# Substitutions in a nanobody designed against a DUF4286 protein

The target, a DUF4286 family protein from a Bacteroidota bacterium: MRIYAVRVELEAEIAEAWQRWMVHTHIPEVLQTGYFRGHRFGEVVEPPPPAGYRTFLVLYEAASAESLQAYLEKEAPRLRAAYPPEFQGRFRAERWVWEMR

The starting nanobody: QVQLQESGGGLVQPGGSLRLSCAASGSTISDAFVGWYRQAPGKQREPVAISKPDGSTKYAEPVKGRFTISRDNAQNKVYLQMNSLKPEDTAVYYCWLYRADDSRNSWGQGTQVTVSS

Modelled complex:
């Protein structure tokens, strides 16, 4: 099973609005593509973020390696481009692909 | 624990109609995203129809104008009306539920729809 992990570090001032947008809009849009069977979403407590920032982690369970590749090619650019303008320039994202052992 | 139970699948001729039903237990659907996905043999599971908590809906292009998703929040049920069925609609149909409040998603076990003459 492949896990698509996204770590997002945000300016603290936008974190509550971003979190609401994530759970009400973005995560369900990602799941609606059909490429993922499950997800986990949470705030990173340790290590603590830099002052003035908050850090979140989203894990998506891909149905297969092929499903994840198709998502990254066909849907991810559109969904990244759909980020609300009020968040642009105020966060950083890092991404990993895990193989579950 | 959320459970989803589909019913209403079966064998139907091209041009026919079916209505799928999904009964949810362990969670209300009024504040949830609900939907129908399908999986044909040897293919990826794909979205068919989604109903959002705000009442809006979204359909896959091949089913637009033929399929209608609806929900009954009081009975905790989701429906898919499938009209003008084609052989290409043959698949296992899965009910799906996502709750934003606790960021959980759930799947039914599926119901078979077969469109064949």
């Amino acid at each position: 099973m492949r896990i698509y992990a996204v770590r997002v570090e945000l300016e603290a001032e936008i974190a509550e609005a971003w979190q609401r947008w994530m759970v009400h809009t973005h995560i369900p849009e990602v799941l609606q593509t059909g490429y993922f069977r499950g997800h986990r979403f949470g705030e990173v407590v340790e290590p603590p973020p830099p002052a003035g920032y908050r850090t979140f982690l989203v894990l998506y369970e891909a149905a297969s390696a092929e499903s994840l590749q198709a998502y990254l090619e066909k849907e991810a650019p559109r969904l990244r481009a759909a980020y609300p303008p009020e968040f642009q320039g105020r966060f950083r994202a890092e991404r990993w692909v895990w193989e579950m052992r | 624990q959320v459970q989803l139970q589909e019913s209403g699948g079966g064998l139907v001729q091209p041009g026919g109609s079916l209505r799928l039903s999904c009964a949810a237990s362990g969670s209300t659907i009024s504040d949830a995203f609900v939907g129908w996905y399908r999986q044909a043999p040897g293919k990826q599971r794909e979205p068919v129809a989604i109903s959002k908590p705000d009442g809006s809906t979204k359909y896959a292009e091949p089913v637009k104008g033929r399929f209608t998703i609806s929900r009954d929040n009081a009975q905790n049920k989701v429906y898919l009306q499938m009209n003008s069925l084609k052989p290409e609609d043959t698949a296992v149909y899965y009910c799906w539920l996502y709750r934003a409040d606790d960021s959980r998603n759930s799947w039914g076990q599926g119901t078979q729809v077969t469109v064949s003459s």

The site spans a target helix carrying Val23, His24, Ile27, Pro28, Glu29, Leu31 and Gln32, and a neighbouring strand carrying Arg37 and His39. The binder meets it with its three CDR loops and part of its framework. Numbering is sequential along each chain and follows no antibody scheme.

All structures and binding outcomes here are computed, not measured. Each variant is made from, and compared with, the template: the best design so far, initially the starting nanobody.

## Ser103 to Trp

What happens when this small CDR3 residue becomes a large aromatic one?

Prediction: The substitution is highly damaging in silico. Ser103 hydrogen-bonds to target His39 through both backbone and side chain, whereas the variant cannot be placed reliably on the target. The indole is probably too bulky for this spot beside the strand.

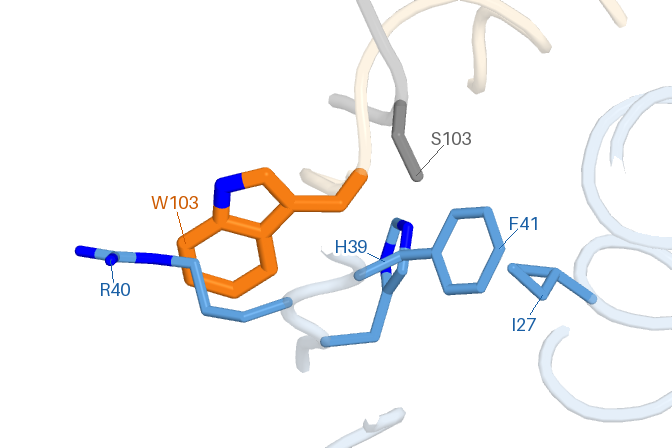
Ser103 to Trp, overlaid on the template's pose, with the old side chain in gray, the new one in orange and target Ile27, His39, Arg40 and Phe41 in blue. Dashes in these pictures mark polar contacts in a single prediction; the text goes by what most predictions agree on, which may be fewer bonds.

## Tyr98 to Arg

Can arginine stand in for this CDR3 tyrosine?

Prediction: Predicted binding is much weaker. Tyr98 lies against target Ile27, Pro28, Leu31 and His39 and hydrogen-bonds to the backbone of Val23. With arginine, no dependable binding mode emerges. A flexible, charged chain seems a poor replacement for a ring on this largely nonpolar patch.

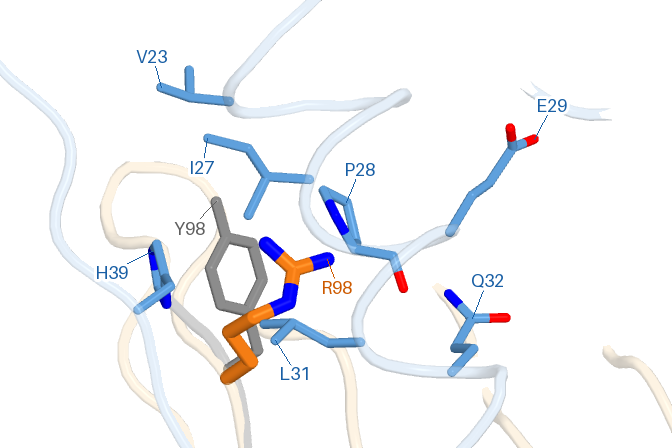
Tyr98 to Arg, overlaid on the template's pose, near target Val23, Ile27, Pro28, Leu31 and His39.

## Ile50 to Leu

Does exchanging one isomer for another in CDR2 matter?

Prediction: The variant scores far below the template. Ile50 rests against target Gln32, and with leucine the arrangement of the complex becomes uncertain. Branching close to the backbone may matter for the fit, but the contacts do not explain so large a loss.

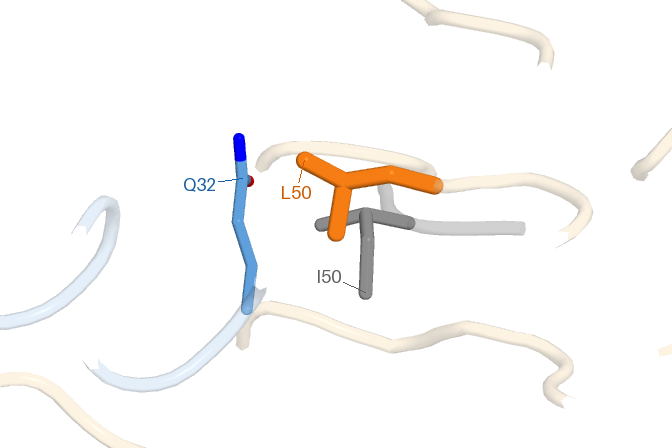
Ile50 to Leu beside target Gln32.

## Asn105 to Lys

How does a positive charge fare at this CDR3 position?

Prediction: Predicted affinity is much lower. Asn105 touches target Leu31 and hydrogen-bonds to His39, while the lysine variant has no well-defined position on the target. Its charge may be unwelcome beside the target's nonpolar Leu31 and positive Arg37.

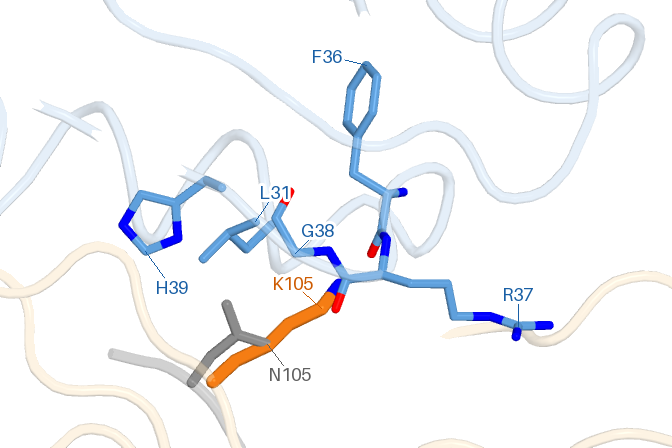
Asn105 to Lys, overlaid on the template's pose, near target Leu31, Arg37 and His39.

## Asn105 to His

What about histidine, which can also donate and accept hydrogen bonds?

Prediction: This variant underperforms in silico, though less severely than the lysine one. Its placement is too uncertain to tell whether the contacts with target Leu31 and His39 survive. A rigid, polar ring may fit awkwardly where the amide sits.

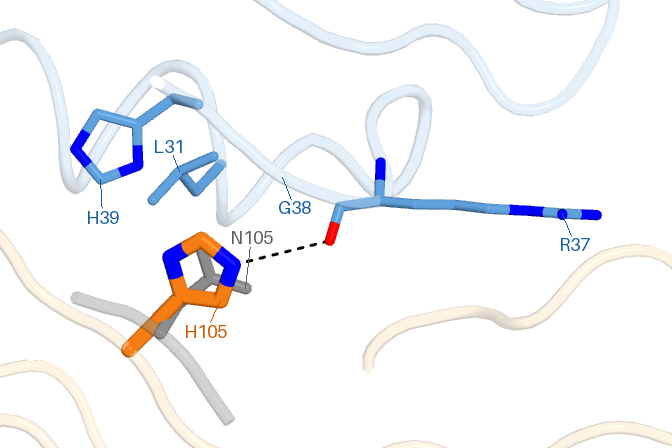
Asn105 to His with target Leu31, Arg37, Gly38 and His39.

## Tyr98 to Ala

What follows from trimming the tyrosine to a methyl group?

Prediction: The change is predicted to be very damaging. Alanine has neither the ring that covers target Ile27, Pro28 and Leu31 nor the hydroxyl to reach Val23, and no convincing complex forms. Since alanine is neutral, losing tyrosine could account for much of the arginine result too.

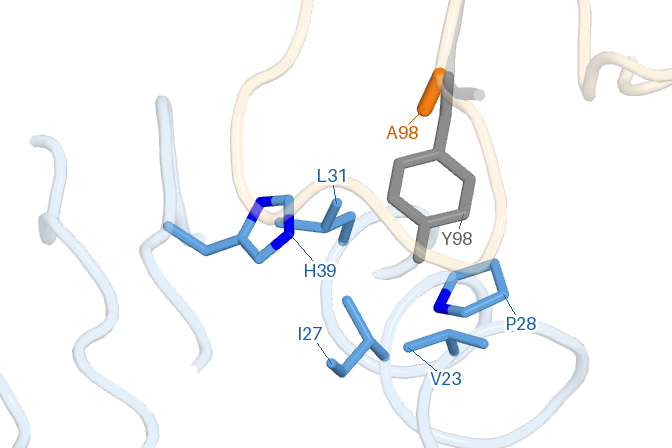
Tyr98 to Ala, overlaid on the template's pose, near target Val23, Ile27, Pro28, Leu31 and His39.

## Phe33 to Trp

What does a larger aromatic ring do in CDR1?

Prediction: The variant outperforms the template in silico. Phe33 contacts target Pro28, and Trp33 keeps that contact while extending to Glu29. Binder Lys52 also gains a salt bridge with target Glu29. Broader coverage of the helix and the new charge pair plausibly both contribute. Trp33 is carried forward.

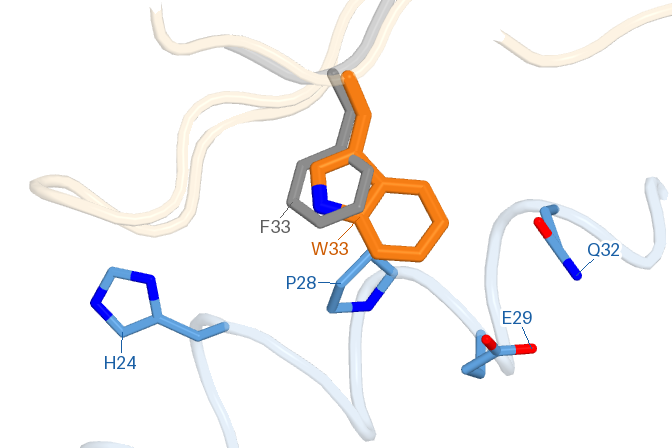
Phe33 to Trp with target His24, Pro28, Glu29 and Gln32.

## Tyr98 to Thr

With Trp33 in place, can a smaller hydroxyl-bearing residue replace the tyrosine?

Prediction: Predicted binding is far weaker. In the new template, Tyr98 also leans on target Val23, alongside its earlier contacts. The threonine variant finds no reliable orientation, probably because its side chain is too short to span the gap between helix and strand.

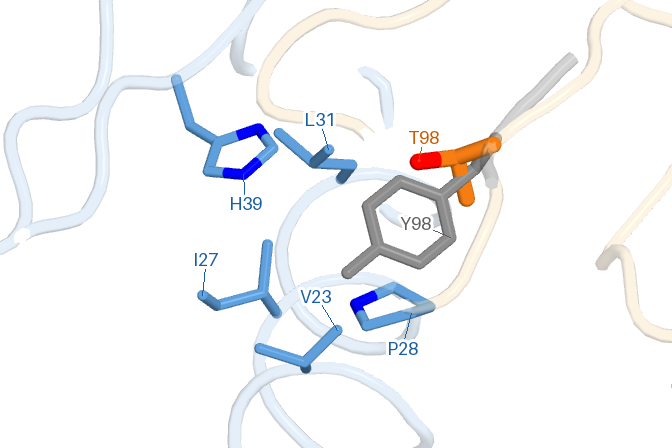
Tyr98 to Thr among target Val23, Ile27, Pro28, Leu31 and His39.

## Asn105 to Leu

What if the amide gives way to a nonpolar group of similar shape?

Prediction: The substitution is predicted to be advantageous. Leu105 retains the contact with target Leu31 and gives up the hydrogen bond to His39. Pairing leucine with leucine appears to be worth more than that bond, perhaps because burying an amide means stripping water from it. Leu105 joins the template.

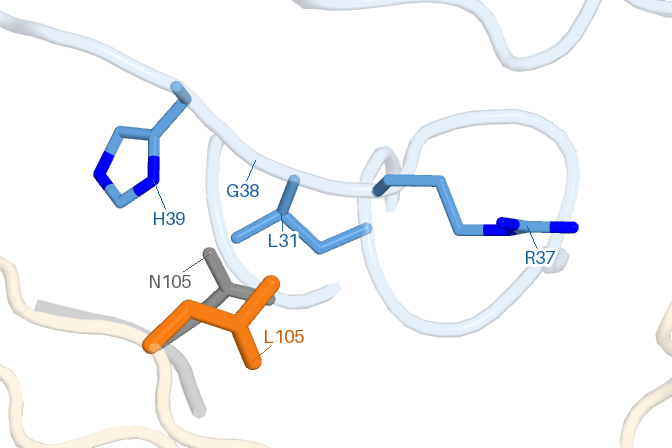
Asn105 to Leu beside target Leu31, Arg37, Gly38 and His39.

## Ser103 to Asn

How does a somewhat longer polar side chain compare with serine?

Prediction: Predicted affinity is higher. Asn103 preserves the backbone and side-chain hydrogen bonds to target His39, and adds close contact with both His39 and Val23. It seems to fill spare room while keeping serine's polar role. The template now carries Trp33, Asn103 and Leu105.

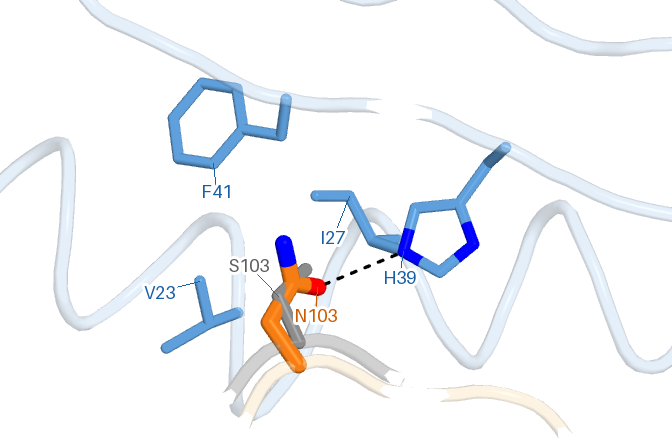
Ser103 to Asn with target Val23, Ile27, His39 and Phe41.

## Ala32 to Ser

Does adding a hydroxyl at this CDR1 position make a difference?

Prediction: The variant scores about level with the template, which is kept. Neither residue makes lasting contact with the target, which probably explains the indifference. Binder Ala100 loses touch with target Val23, at no evident cost.

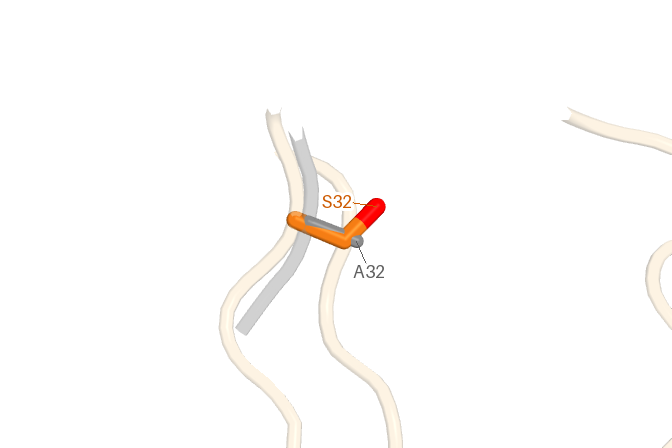
Ala32 to Ser, with no target residue near enough to draw.

## Arg99 to Gln

What is the effect of removing this CDR3 charge?

Prediction: The substitution is predicted to be tolerated, with no real gain, so the template stays. Neither side chain engages the target steadily. The backbone hydrogen bond from binder Asn103 to target His39 disappears, suggesting that this bond alone is not decisive.

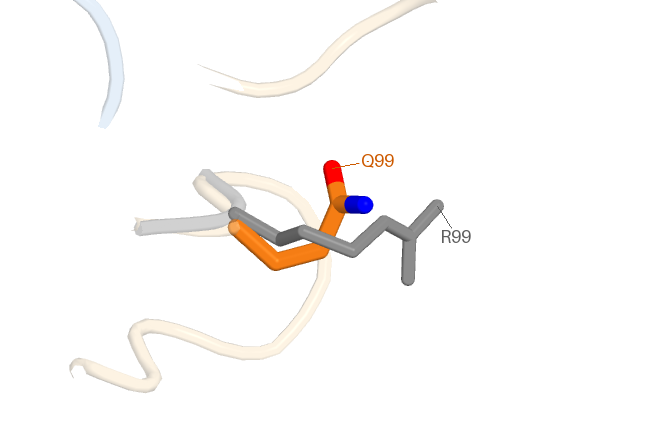
Arg99 to Gln, with no target residue close enough to appear.

## Arg104 to Val

And if a different CDR3 arginine becomes a short, branched residue?

Prediction: Predicted binding is weaker. Arg104 only grazes target His39, and valine makes no persistent contact. However, binder Tyr98 and Asn103 both lose their packing against target Val23. The cost may therefore be indirect, through a shift in the loop's shape.

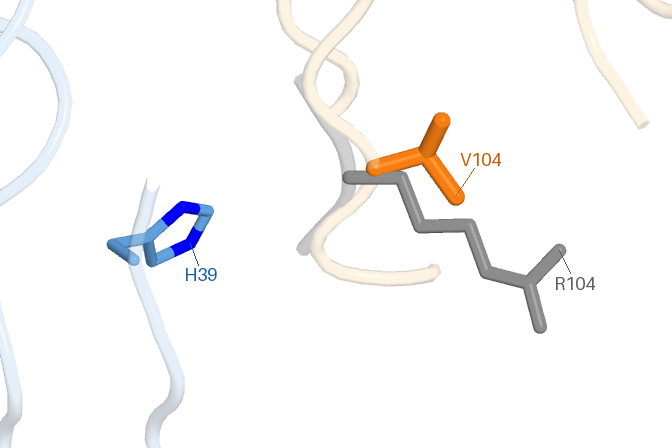
Arg104 to Val near target His39.

## Ala100 to Leu

How does a larger aliphatic side chain fare at this point in CDR3?

Prediction: It scores far below the template. Ala100 nestles against target Val23 and His24, whereas leucine touches only His24, and binder Tyr98 no longer rests on Val23. The extra bulk may push the loop away from the helix.

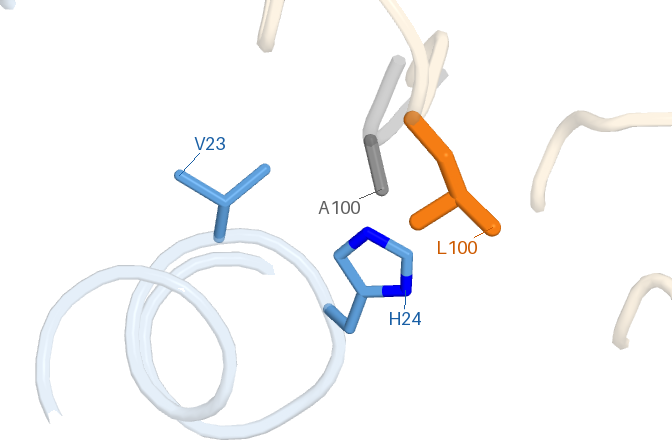
Ala100 to Leu beside target Val23 and His24.

## Ala100 to Tyr

What does a flat aromatic ring do in the same place?

Prediction: Predicted affinity is again much lower. Tyr100 keeps alanine's contacts with target Val23 and His24, yet binder Tyr98 still loses its packing against Val23. Both larger residues share this effect, suggesting that a small residue here lets Tyr98 seat closely.

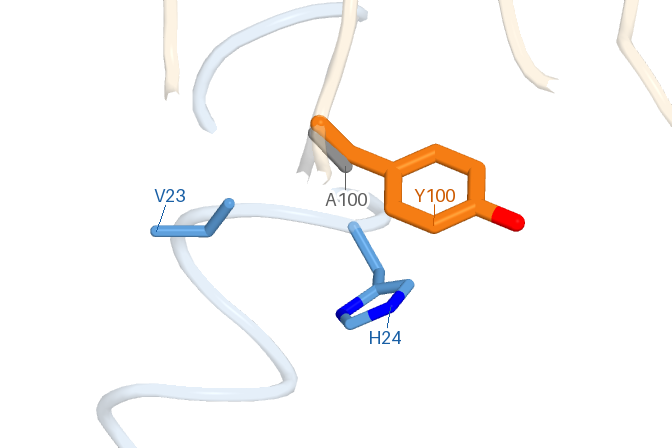
Ala100 to Tyr beside target Val23 and His24.

## Leu105 to Arg

Can arginine's long chain take over from leucine?

Prediction: The variant underperforms badly in silico. Leu105 sits against target Leu31, but arginine leaves the binding mode unresolved. As with lysine, the likely trouble is a long, positive side chain on a nonpolar surface near target Arg37.

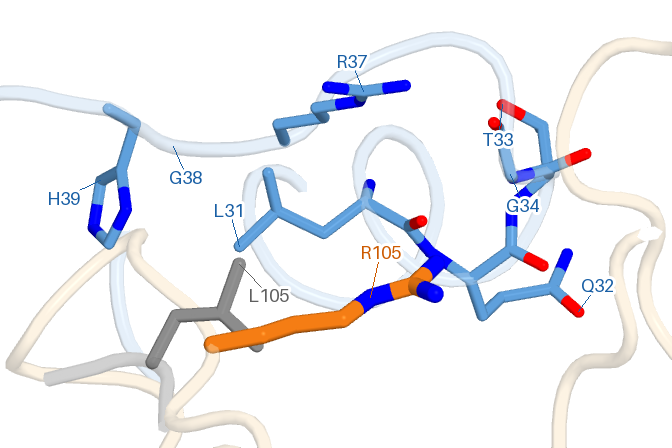
Leu105 to Arg, overlaid on the template's pose, near target Leu31, Gln32, Arg37 and His39.

## Asn103 to Asp

What happens when the amide becomes a carboxylate of nearly the same shape?

Prediction: The substitution is predicted to be strongly damaging. Asp103 still touches and hydrogen-bonds to target His39, but its backbone bond is gone, and both it and binder Tyr98 lose their packing against target Val23. Because Arg99 to Gln sheds the backbone bond harmlessly, the lost packing and the cost of partly burying a charge are likelier causes.

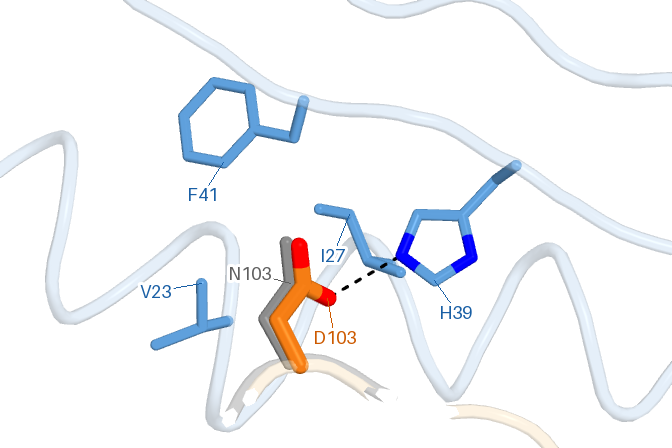
Asn103 to Asp with target Val23, Ile27, His39 and Phe41.

## Tyr98 to His

Can another aromatic ring do the tyrosine's job?

Prediction: Histidine scores far below tyrosine. Tyr98 links target Val23, Ile27, Pro28 and Leu31 with His39, while the variant yields no trustworthy complex. The smaller, more polar ring probably cannot match either tyrosine's coverage or its reach to the Val23 backbone.

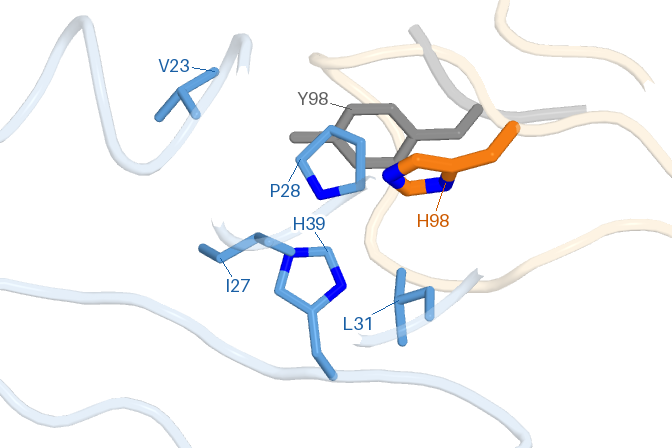
Tyr98 to His among target Val23, Ile27, Pro28, Leu31 and His39.

## The resulting design

The best design overall: QVQLQESGGGLVQPGGSLRLSCAASGSTISDAWVGWYRQAPGKQREPVAISKPDGSTKYAEPVKGRFTISRDNAQNKVYLQMNSLKPEDTAVYYCWLYRADDNRLSWGQGTQVTVSS

It combines Phe33 to Trp, Ser103 to Asn and Asn105 to Leu. Its predicted binding is much stronger than the starting nanobody's, although confidence in the modelled interface is only moderate.

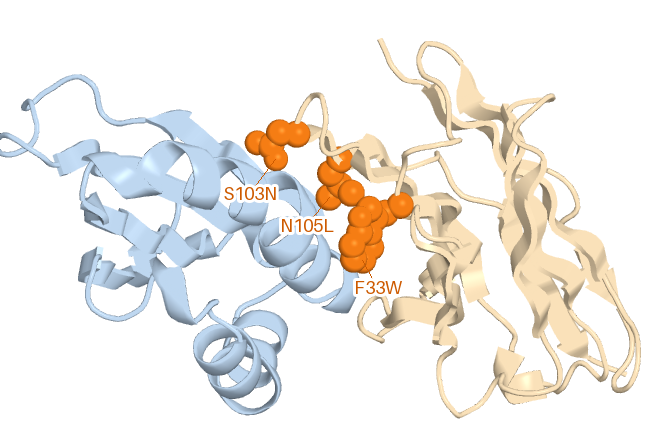
The final complex, with the target in pale blue, the binder in pale orange and the substituted side chains as orange spheres.

## What this target wants from a binder

The predictions favor an interface built around binder Tyr98, with its ring on the nonpolar face of the target helix and a hydrogen bond to the Val23 backbone. Elsewhere in CDR3 they favor a small alanine at 100, a neutral amide at 103 to pair with target His39, and a nonpolar leucine at 105 against target Leu31.

Outside that loop, they favor a broad tryptophan at 33 over target Pro28 and Glu29, and isoleucine at 50 against target Gln32. Binder Tyr37, Pro47, Lys52, Trp96 and Trp107 also support the modelled interface, though no variant tests them.

The predictions argue against replacing binder Tyr98, adding bulk at 100, placing tryptophan or a negative charge at 103, or putting histidine or a positive charge at 105. Even leucine at 50 and valine at 104 lower predicted affinity, while positions 32 and 99, which lack steady target contact, tolerate the substitutions tried.